# Fitting an antibody to a phage integrase SAM-like domain

The surface this antibody covers is built mostly from strands, with lysines and arginines scattered among aromatic side chains. It belongs to a phage integrase SAM-like domain-containing protein from Bacteroidota.

Target sequence: MGKVKLRKKPISKGRMTLYLDIYPPVPNLNKKKFIRFHYLRLYIYQSPKLKVEKTHNRETLNLAKNICAKRQLEIQNRSV

Starting antibody Fv: VH: EVQLVESGGGLVQPGGSLRLSCAASGFSFSLYEIHWVRQAPGKGLEWVASIGADDGLTYYADSVKGRFTISADTSKNTAYLQMNSLRAEDTAVYYCARGNHDPGKDSAYYFDYWGQGTLVTVSS VL: DIQMTQSPSSLSASVGDRVTITCRASQSFSSDVAWYQQKPGKAPKLLIYSDSKLHSGVPSRFSGSRSGTDFTLTISSLQPEDFATYYCQQNDGTGVTFGQGTKVEIK

The predicted pose of the binder on its target:
């Protein structure tokens, strides 16, 4: 059974990029490769200090969690 | 400064067991994958195992599945490789390495920092 | 099983030479490639990731490129510290695969 995990990794300027880690990797026939990582192009602050930064992180993580859950359901529902 | 230090290598008989450690410093251990890569004397590099330090997800090369177990203790910033049922072909220098992937790529997976290695010799 | 085949297995070159090392995937598989340098008794060091990006602190005489499933590491002007063994690396759904290595020796 495939699993999809929401992960984060540090990037420059004290920010973190959000991505999905898909295991086992899934085939992409157009690219002729197995895809393990799907970068969401969503970013959060690593150490948010301002209220606006904390709000941004909360809202962005909520969106990312919804995307992750949708992808997980797609994998689980492959026969539907 | 990113550092990785392996320990626990030594001489062991076939069928024996050994536990390697990889002590990490200089980065947020829980945000990266840790890998073991080995090199038999005079030979090339062979990936062995990987662990996501945050969630404990593990991956193994076919050559070691069922015999080796990778684990991590984030409170000690240390990864481990438990090697059971050792064989002569497991003789190698074992490196630990930090895995990384490029945000602009979905299949760019590489080892940006390596430890010095620890020698495991499996011989009677 | 996907293999990475490096060419040549070894070469002899002089300081100042342009050196080219090629790595080819055994299938139509096309992941991004990384390149490593290893000196005797030392751990590998990352040179190139994502086919062509230089790792921090790597001299600009090193470059990487891709053409289909052929990947190339180039050293534009070989220096004394560049005599080493070079490995390519890619990944797939079953794990990580290294090429067999290319030893660059002084002529």
């Amino acid at each position: 059974m495939g699993k999809v995990k929401l992960r984060k990794k540090p990037i420059s300027k004290g920010r973190m990029t959000l991505y999905l880690d898909i295991y086992p990797p899934v085939p992409n026939l157009n690219k002729k490769k197995f895809i393990r990582f799907h970068y969401l192009r969503l970013y959060i602050y690593q150490s948010p200090k301002l209220k606006v930064e904390k709000t941004h992180n909360r809202e962005t993580l909520n969106l990312a969690k919804n995307i992750c859950a949708k992808r997980q359901l797609e994998i689980q529902n492959r026969s539907v | 400064e990113v550092q990785l230090v392996e320990s626990g290598g030594g001489l062991v008989q076939p069928g024996g067991s050994l536990r390697l450690s990889c002590a990490a410093s200089g980065f947020s251990f829980s945000l990266y994958e840790i890998h073991w890569v080995r090199q038999a004397p005079g030979k090339g590099l062979e990936w062995v195992a990987s662990i996501g330090a945050d969630d404990g997800l593990t991956y193994y090369a076919d050559s070691v599945k069922g015999r080796f177990t990778i684990s991590a203790d984030t409170s000690k910033n240390t990864a481990y490789l438990q090697m059971n049922s050792l064989r002569a072909e497991d003789t190698a220098v074992y490196y630990c390495a930090r895995g990384n992937h490029d945000p602009g790529k979905d299949s760019a997976y590489y080892f940006d920092y390596w430890g010095q290695g620890t020698l495991v010799t499996v011989s009677s | 099983d996907i293999q990475m085949t490096q060419s040549p297995s070894s070469l002899s070159a002089s300081v100042g030479d342009r050196v080219t090392i090629t790595c080819r995937a055994s299938q139509s598989f096309s992941s991004d490639v990384a390149w490593y340098q290893q000196k005797p008794g030392k751990a590998p060091k990352l040179l190139i990731y994502s086919d062509s990006k230089l790792h921090s602190g790597v001299p600009s005489r090193f470059s990487g490129s891709r053409s289909g499933t052929d990947f190339t590491l180039t050293i534009s002007s070989l220096q004394p510290e560049d005599f080493a063994t070079y490995y390519c690396q890619q990944n797939d759904g079953t794990g990580v695969t290294f090429g067999q290595g290319t030893k660059v020796e002084i002529k």

All structures and binding effects here are computed, not measured, and may be mistaken. Antibody residues carry H: for the heavy chain or L: for the light chain, while target residues have no prefix. Numbering runs sequentially along each chain. Each candidate is made from the parent sequence, the best design up to that point.

## Around the binding loops

What does H:D55Q do in CDR-H2?

Prediction: Computed binding is essentially unchanged, and the parent sequence stays. The mutation trades a negative charge for a longer, neutral amide. Neither the starting antibody nor this candidate can be placed reliably on the target, so there are no contacts to compare.

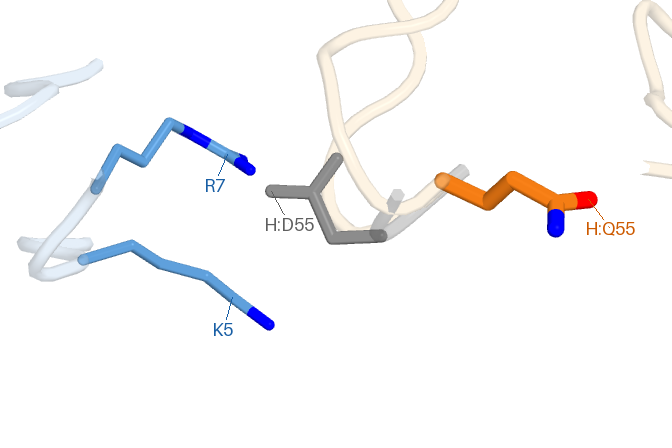
H:D55Q with target K5 and R7, showing the old side chain in gray, the new one in orange and target residues in blue. Only one of the repeated predictions is pictured each time, with dashes for its possible hydrogen bonds; the text counts only contacts that most of the models share.

How about L:S28A/L:G93R in the light chain?

Prediction: The pair comes out level in the calculation and is not kept. CDR-L1 loses a hydroxyl, and a flexible CDR-L3 glycine becomes a long, positive arginine. The antibody's placement remains uncertain.

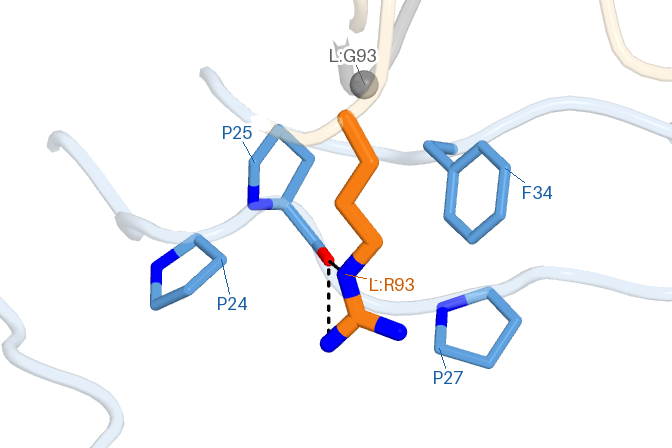
L:G93R with target P24, P25, P27 and F34.

What follows from H:L31G/H:S107P?

Prediction: Modelled binding is weaker, so both mutations are dropped. Glycine removes a hydrophobic side chain from CDR-H1, while proline restricts the CDR-H3 backbone. Either could matter, but there is no dependable complex to explain the loss.

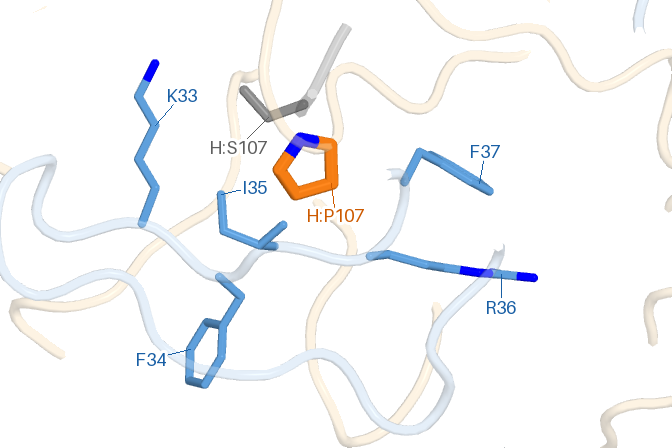
H:S107P with target K33, F34, I35, R36 and F37.

Does H:Y109E make a difference in CDR-H3?

Prediction: Expected affinity stays about the same, and tyrosine remains. An acid in place of an aromatic ring might seem to suit a basic target, yet the antibody still finds no definite position.

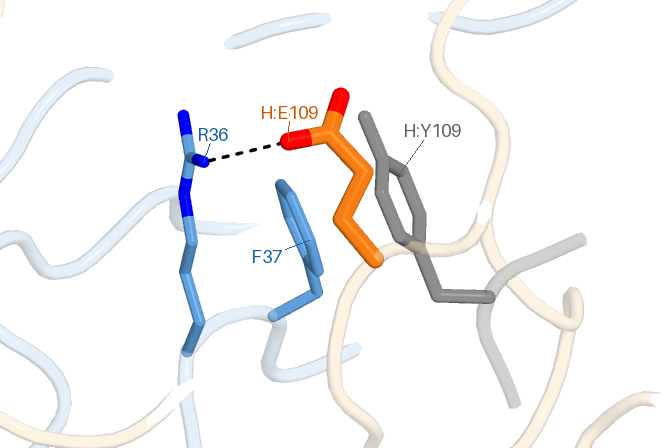
H:Y109E with target R36 and F37.

How does H:E33H fare in CDR-H1?

Prediction: It is disfavored by the calculation and set aside. Giving up a negative charge may be costly against so many lysines and arginines, although no reliable contacts are available to confirm that.

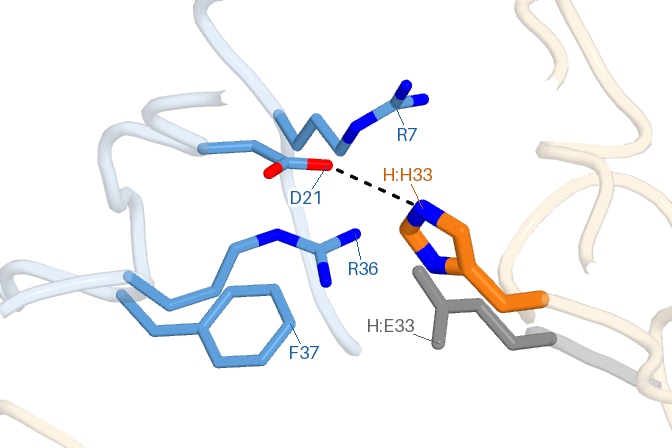
H:E33H with target R7, D21, R36 and F37.

## CDR-H3 and its surroundings

What happens with H:H101T/H:A108S?

Prediction: Computed affinity rises sharply, and this candidate becomes the parent sequence. The antibody now takes a well-defined position. H:T101 hydrogen-bonds through its backbone to K9, rests against Y19 and F37, and makes another hydrogen bond to Y39. H:S108 only grazes F37.

Threonine offers both a methyl group and a hydroxyl, and may fit among these aromatic rings better than the bulkier histidine. The contacts point toward H:T101, but the two mutations arrive together, so neither can claim the gain alone.

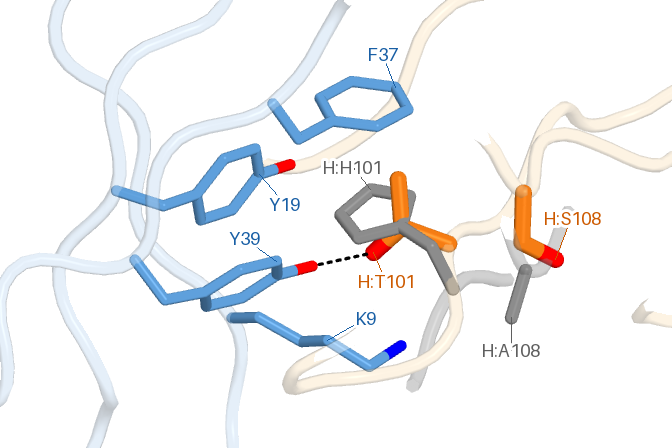
H:H101T/H:A108S with target K9, Y19, F37 and Y39.

What is the effect of H:P103E/H:D106E?

Prediction: Modelled binding is stronger, and both mutations join the parent sequence. Where H:P103 leans on K9, H:E103 hydrogen-bonds to T17 and Y43 and lies against T17 and Y39. H:E106 preserves the aspartate's contacts: a salt bridge to K31, packing with I35, and backbone-to-backbone hydrogen bonds with R36 and F37.

Glutamate's reach toward two hydroxyl-bearing residues makes H:E103 a plausible source of the gain, though it is not tested separately.

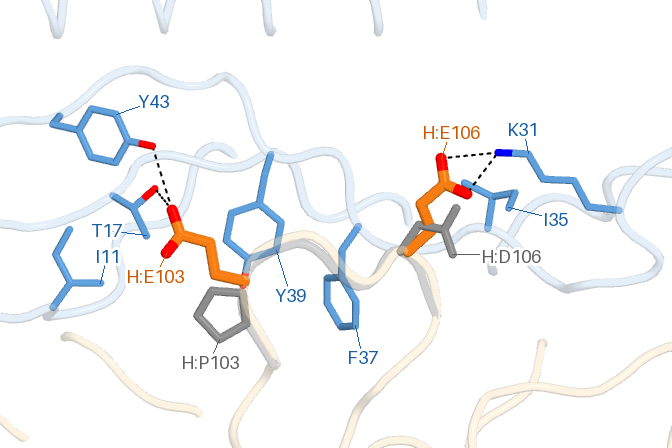
H:P103E/H:D106E with target I11, T17, K31, I35, F37, Y39 and Y43.

How does the loop respond to H:K105S/H:E106P?

Prediction: The candidate comes out far behind in the calculation and is discarded. The complex is no longer well defined. In the parent sequence, H:K105 only skims F37 and Y39, whereas H:E106 holds the target by both side chain and backbone. Proline has neither a charge nor a backbone NH, making it the likelier culprit, though the serine may contribute.

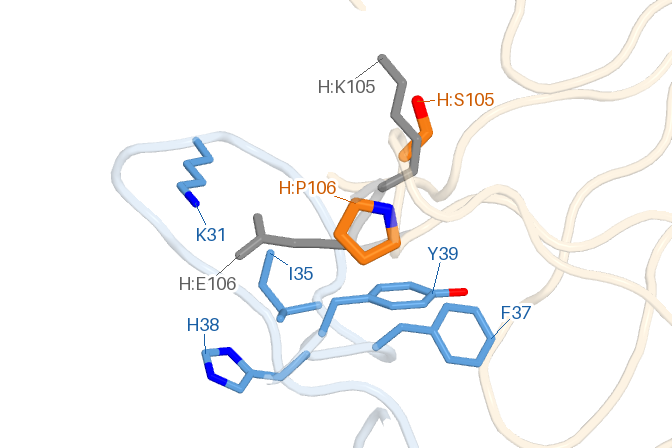
H:K105S/H:E106P laid onto the parent sequence's pose, with target K31, I35, F37, H38 and Y39.

And H:E106R on its own?

Prediction: Expected affinity falls steeply, so glutamate stays. Again the antibody loses its reliable placement. Arginine can still make backbone hydrogen bonds, but it puts a positive charge where an acid pairs with K31. Since aspartate and glutamate both support that bridge, negative charge appears important here.

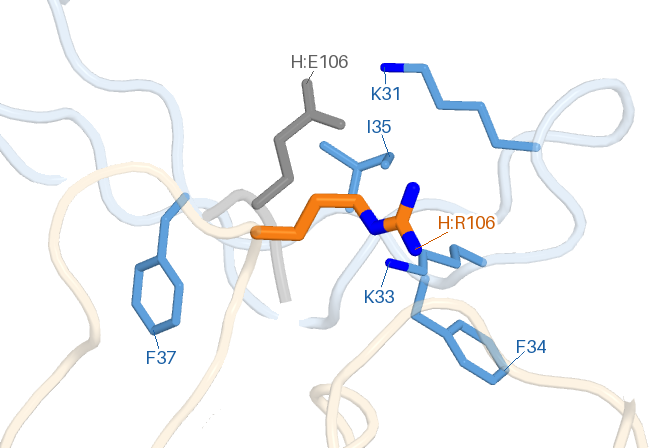
H:E106R laid onto the parent sequence's pose, with target K31, K33, F34, I35 and F37.

What comes of H:Y32L/H:G104E, spanning CDR-H1 and CDR-H3?

Prediction: Computed binding is greatly reduced, and neither mutation is kept. H:Y32 lightly brushes P10, as H:G104 does Y39, and neither replacement makes a lasting target contact.

The larger changes lie elsewhere. H:T101 loses Y19, while H:E103 leaves T17 and forms a salt bridge with R41. H:D54 gains a bridge to R7, and H:K105 comes close to the similarly charged K33. This suggests a shifted loop, perhaps because the glycine or the tyrosine supports its shape.

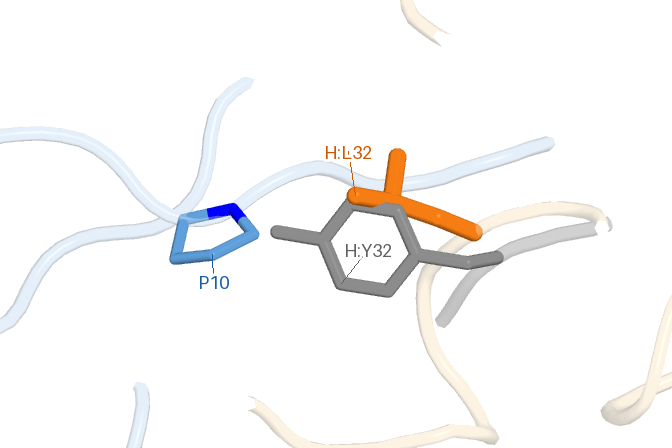
H:Y32L with target P10.

Where does H:T101L/H:Y109E lead?

Prediction: The pair is strongly disfavored by the calculation, and the parent sequence stands. No dependable complex remains. Leucine is larger than threonine and has no hydroxyl to offer Y39, while glutamate removes the H:Y109 ring that sits against F37. Either could be responsible: the earlier neutral result for H:Y109E comes from an antibody with no defined interface to lose.

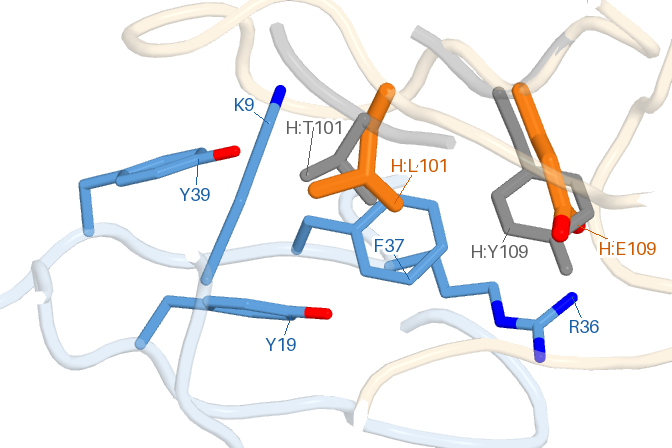
H:T101L/H:Y109E with target K9, Y19, R36, F37 and Y39.

## The light-chain loops and CDR-H2

What does L:S31N change in CDR-L1?

Prediction: Modelled binding is about the same, so serine stays. Serine makes only glancing contact with F34, whereas asparagine nestles against it and hydrogen-bonds to its backbone. H:S107 also gains a hydrogen bond to that backbone and contact with K33, and H:D54 pairs with R7. However, L:S30 loses its backbone hydrogen bond with F34, so the gains and the loss may offset each other.

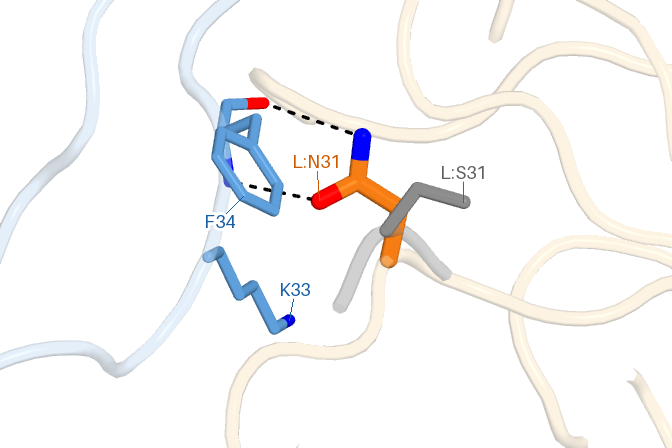
L:S31N with target K33 and F34.

How does CDR-H2 take to H:G52W?

Prediction: Computed binding is improved, and tryptophan enters the parent sequence. Glycine has no persistent target contact, but the new ring lies against R7. Aromatic faces pair well with arginine, which may explain the gain.

Meanwhile, H:E33 loses its salt bridge to R7 but also escapes the like charge of D21, and H:D55 stops packing against K5. The outcome probably reflects this whole exchange.

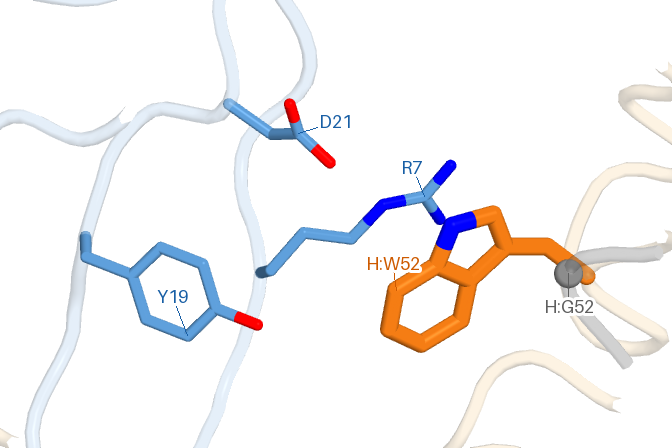
H:G52W with target R7, Y19 and D21.

Does L:T94L matter in CDR-L3?

Prediction: Expected affinity holds roughly steady, and threonine is retained. Both side chains make only marginal contact with Y23, so leucine's extra hydrophobic surface appears to go unused.

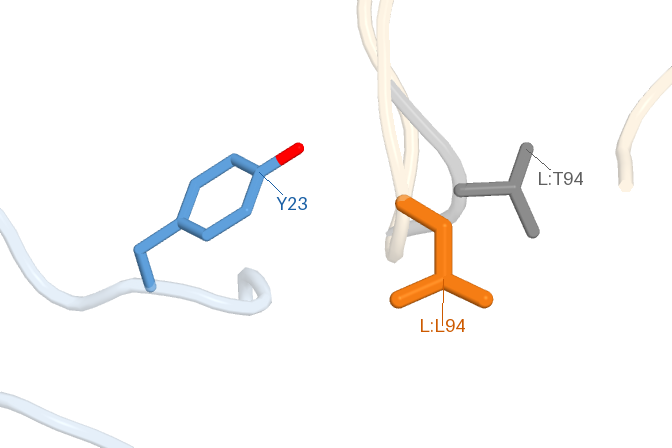
L:T94L with target Y23.

What about L:T94G at the same position?

Prediction: This candidate comes out about even in the calculation and is not adopted. Glycine keeps the faint contact with Y23. With threonine, leucine and glycine all faring alike, this side chain seems to contribute little.

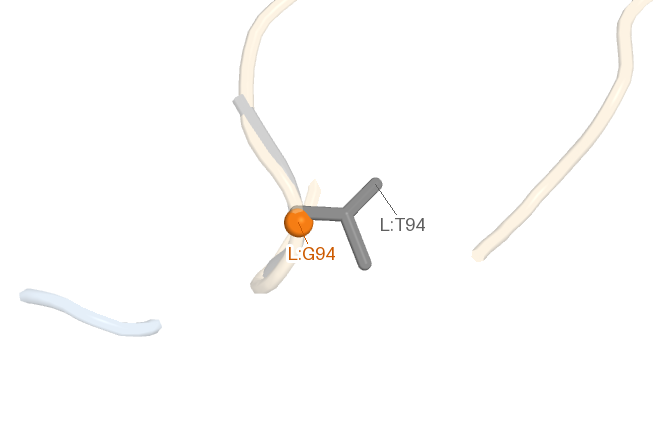
L:T94G, with no target residue close enough to be drawn.

## The interface as a whole

The best design carries H:G52W/H:H101T/H:P103E/H:D106E/H:A108S. Its predicted binding is far stronger than that of the starting antibody, and its interface is modelled with confidence.

Final sequence: VH: EVQLVESGGGLVQPGGSLRLSCAASGFSFSLYEIHWVRQAPGKGLEWVASIWADDGLTYYADSVKGRFTISADTSKNTAYLQMNSLRAEDTAVYYCARGNTDEGKESSYYFDYWGQGTLVTVSS VL: DIQMTQSPSSLSASVGDRVTITCRASQSFSSDVAWYQQKPGKAPKLLIYSDSKLHSGVPSRFSGSRSGTDFTLTISSLQPEDFATYYCQQNDGTGVTFGQGTKVEIK

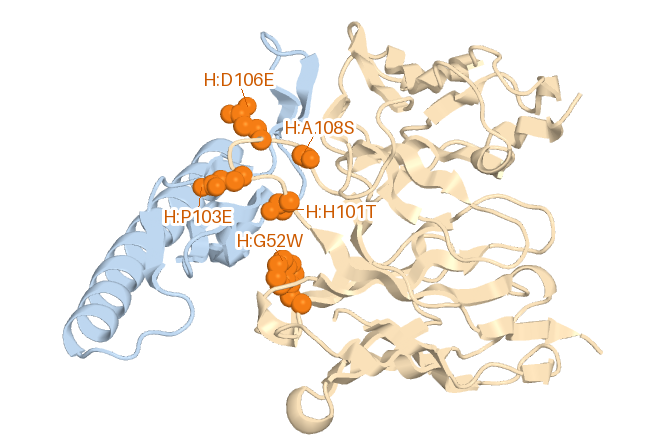
The final complex, with the target in pale blue, the antibody in pale orange and side chains that differ from the start as orange spheres.

The predictions favor a CDR-H3 that combines close aromatic contacts with well-placed acids. That means a compact, hydrogen-bonding threonine at H:101 among Y19, F37 and Y39, a glutamate at H:103 reaching T17 and Y43, and an acid at H:106 that pairs with K31 while its backbone bonds to R36 and F37. In CDR-H2, they favor a large aromatic at H:52 against R7.

Original residues complete the modelled interface. The acids H:E33, H:D55 and L:D32 meet R36, the K5 and R7 pair, and K33, respectively. H:L31 covers K8, P10 and M16, H:Y109 rests on F37, and L:F29 lies along P27 to L29 and K32 to F34. Their individual contributions are less certain.

The calculation is largely indifferent to the mutations tried at L:31 and L:94. It disfavors histidine at H:33 and, strongly, arginine at H:106. Glycine at H:31, leucine at H:32 or H:101, glutamate at H:104 or H:109, and proline at H:106 or H:107 also deserve caution, though each is disfavored only as part of a pair. Overall, the predictions favor acids facing this target's basic residues, supported by snug packing and a CDR-H3 backbone free to hydrogen-bond with the target.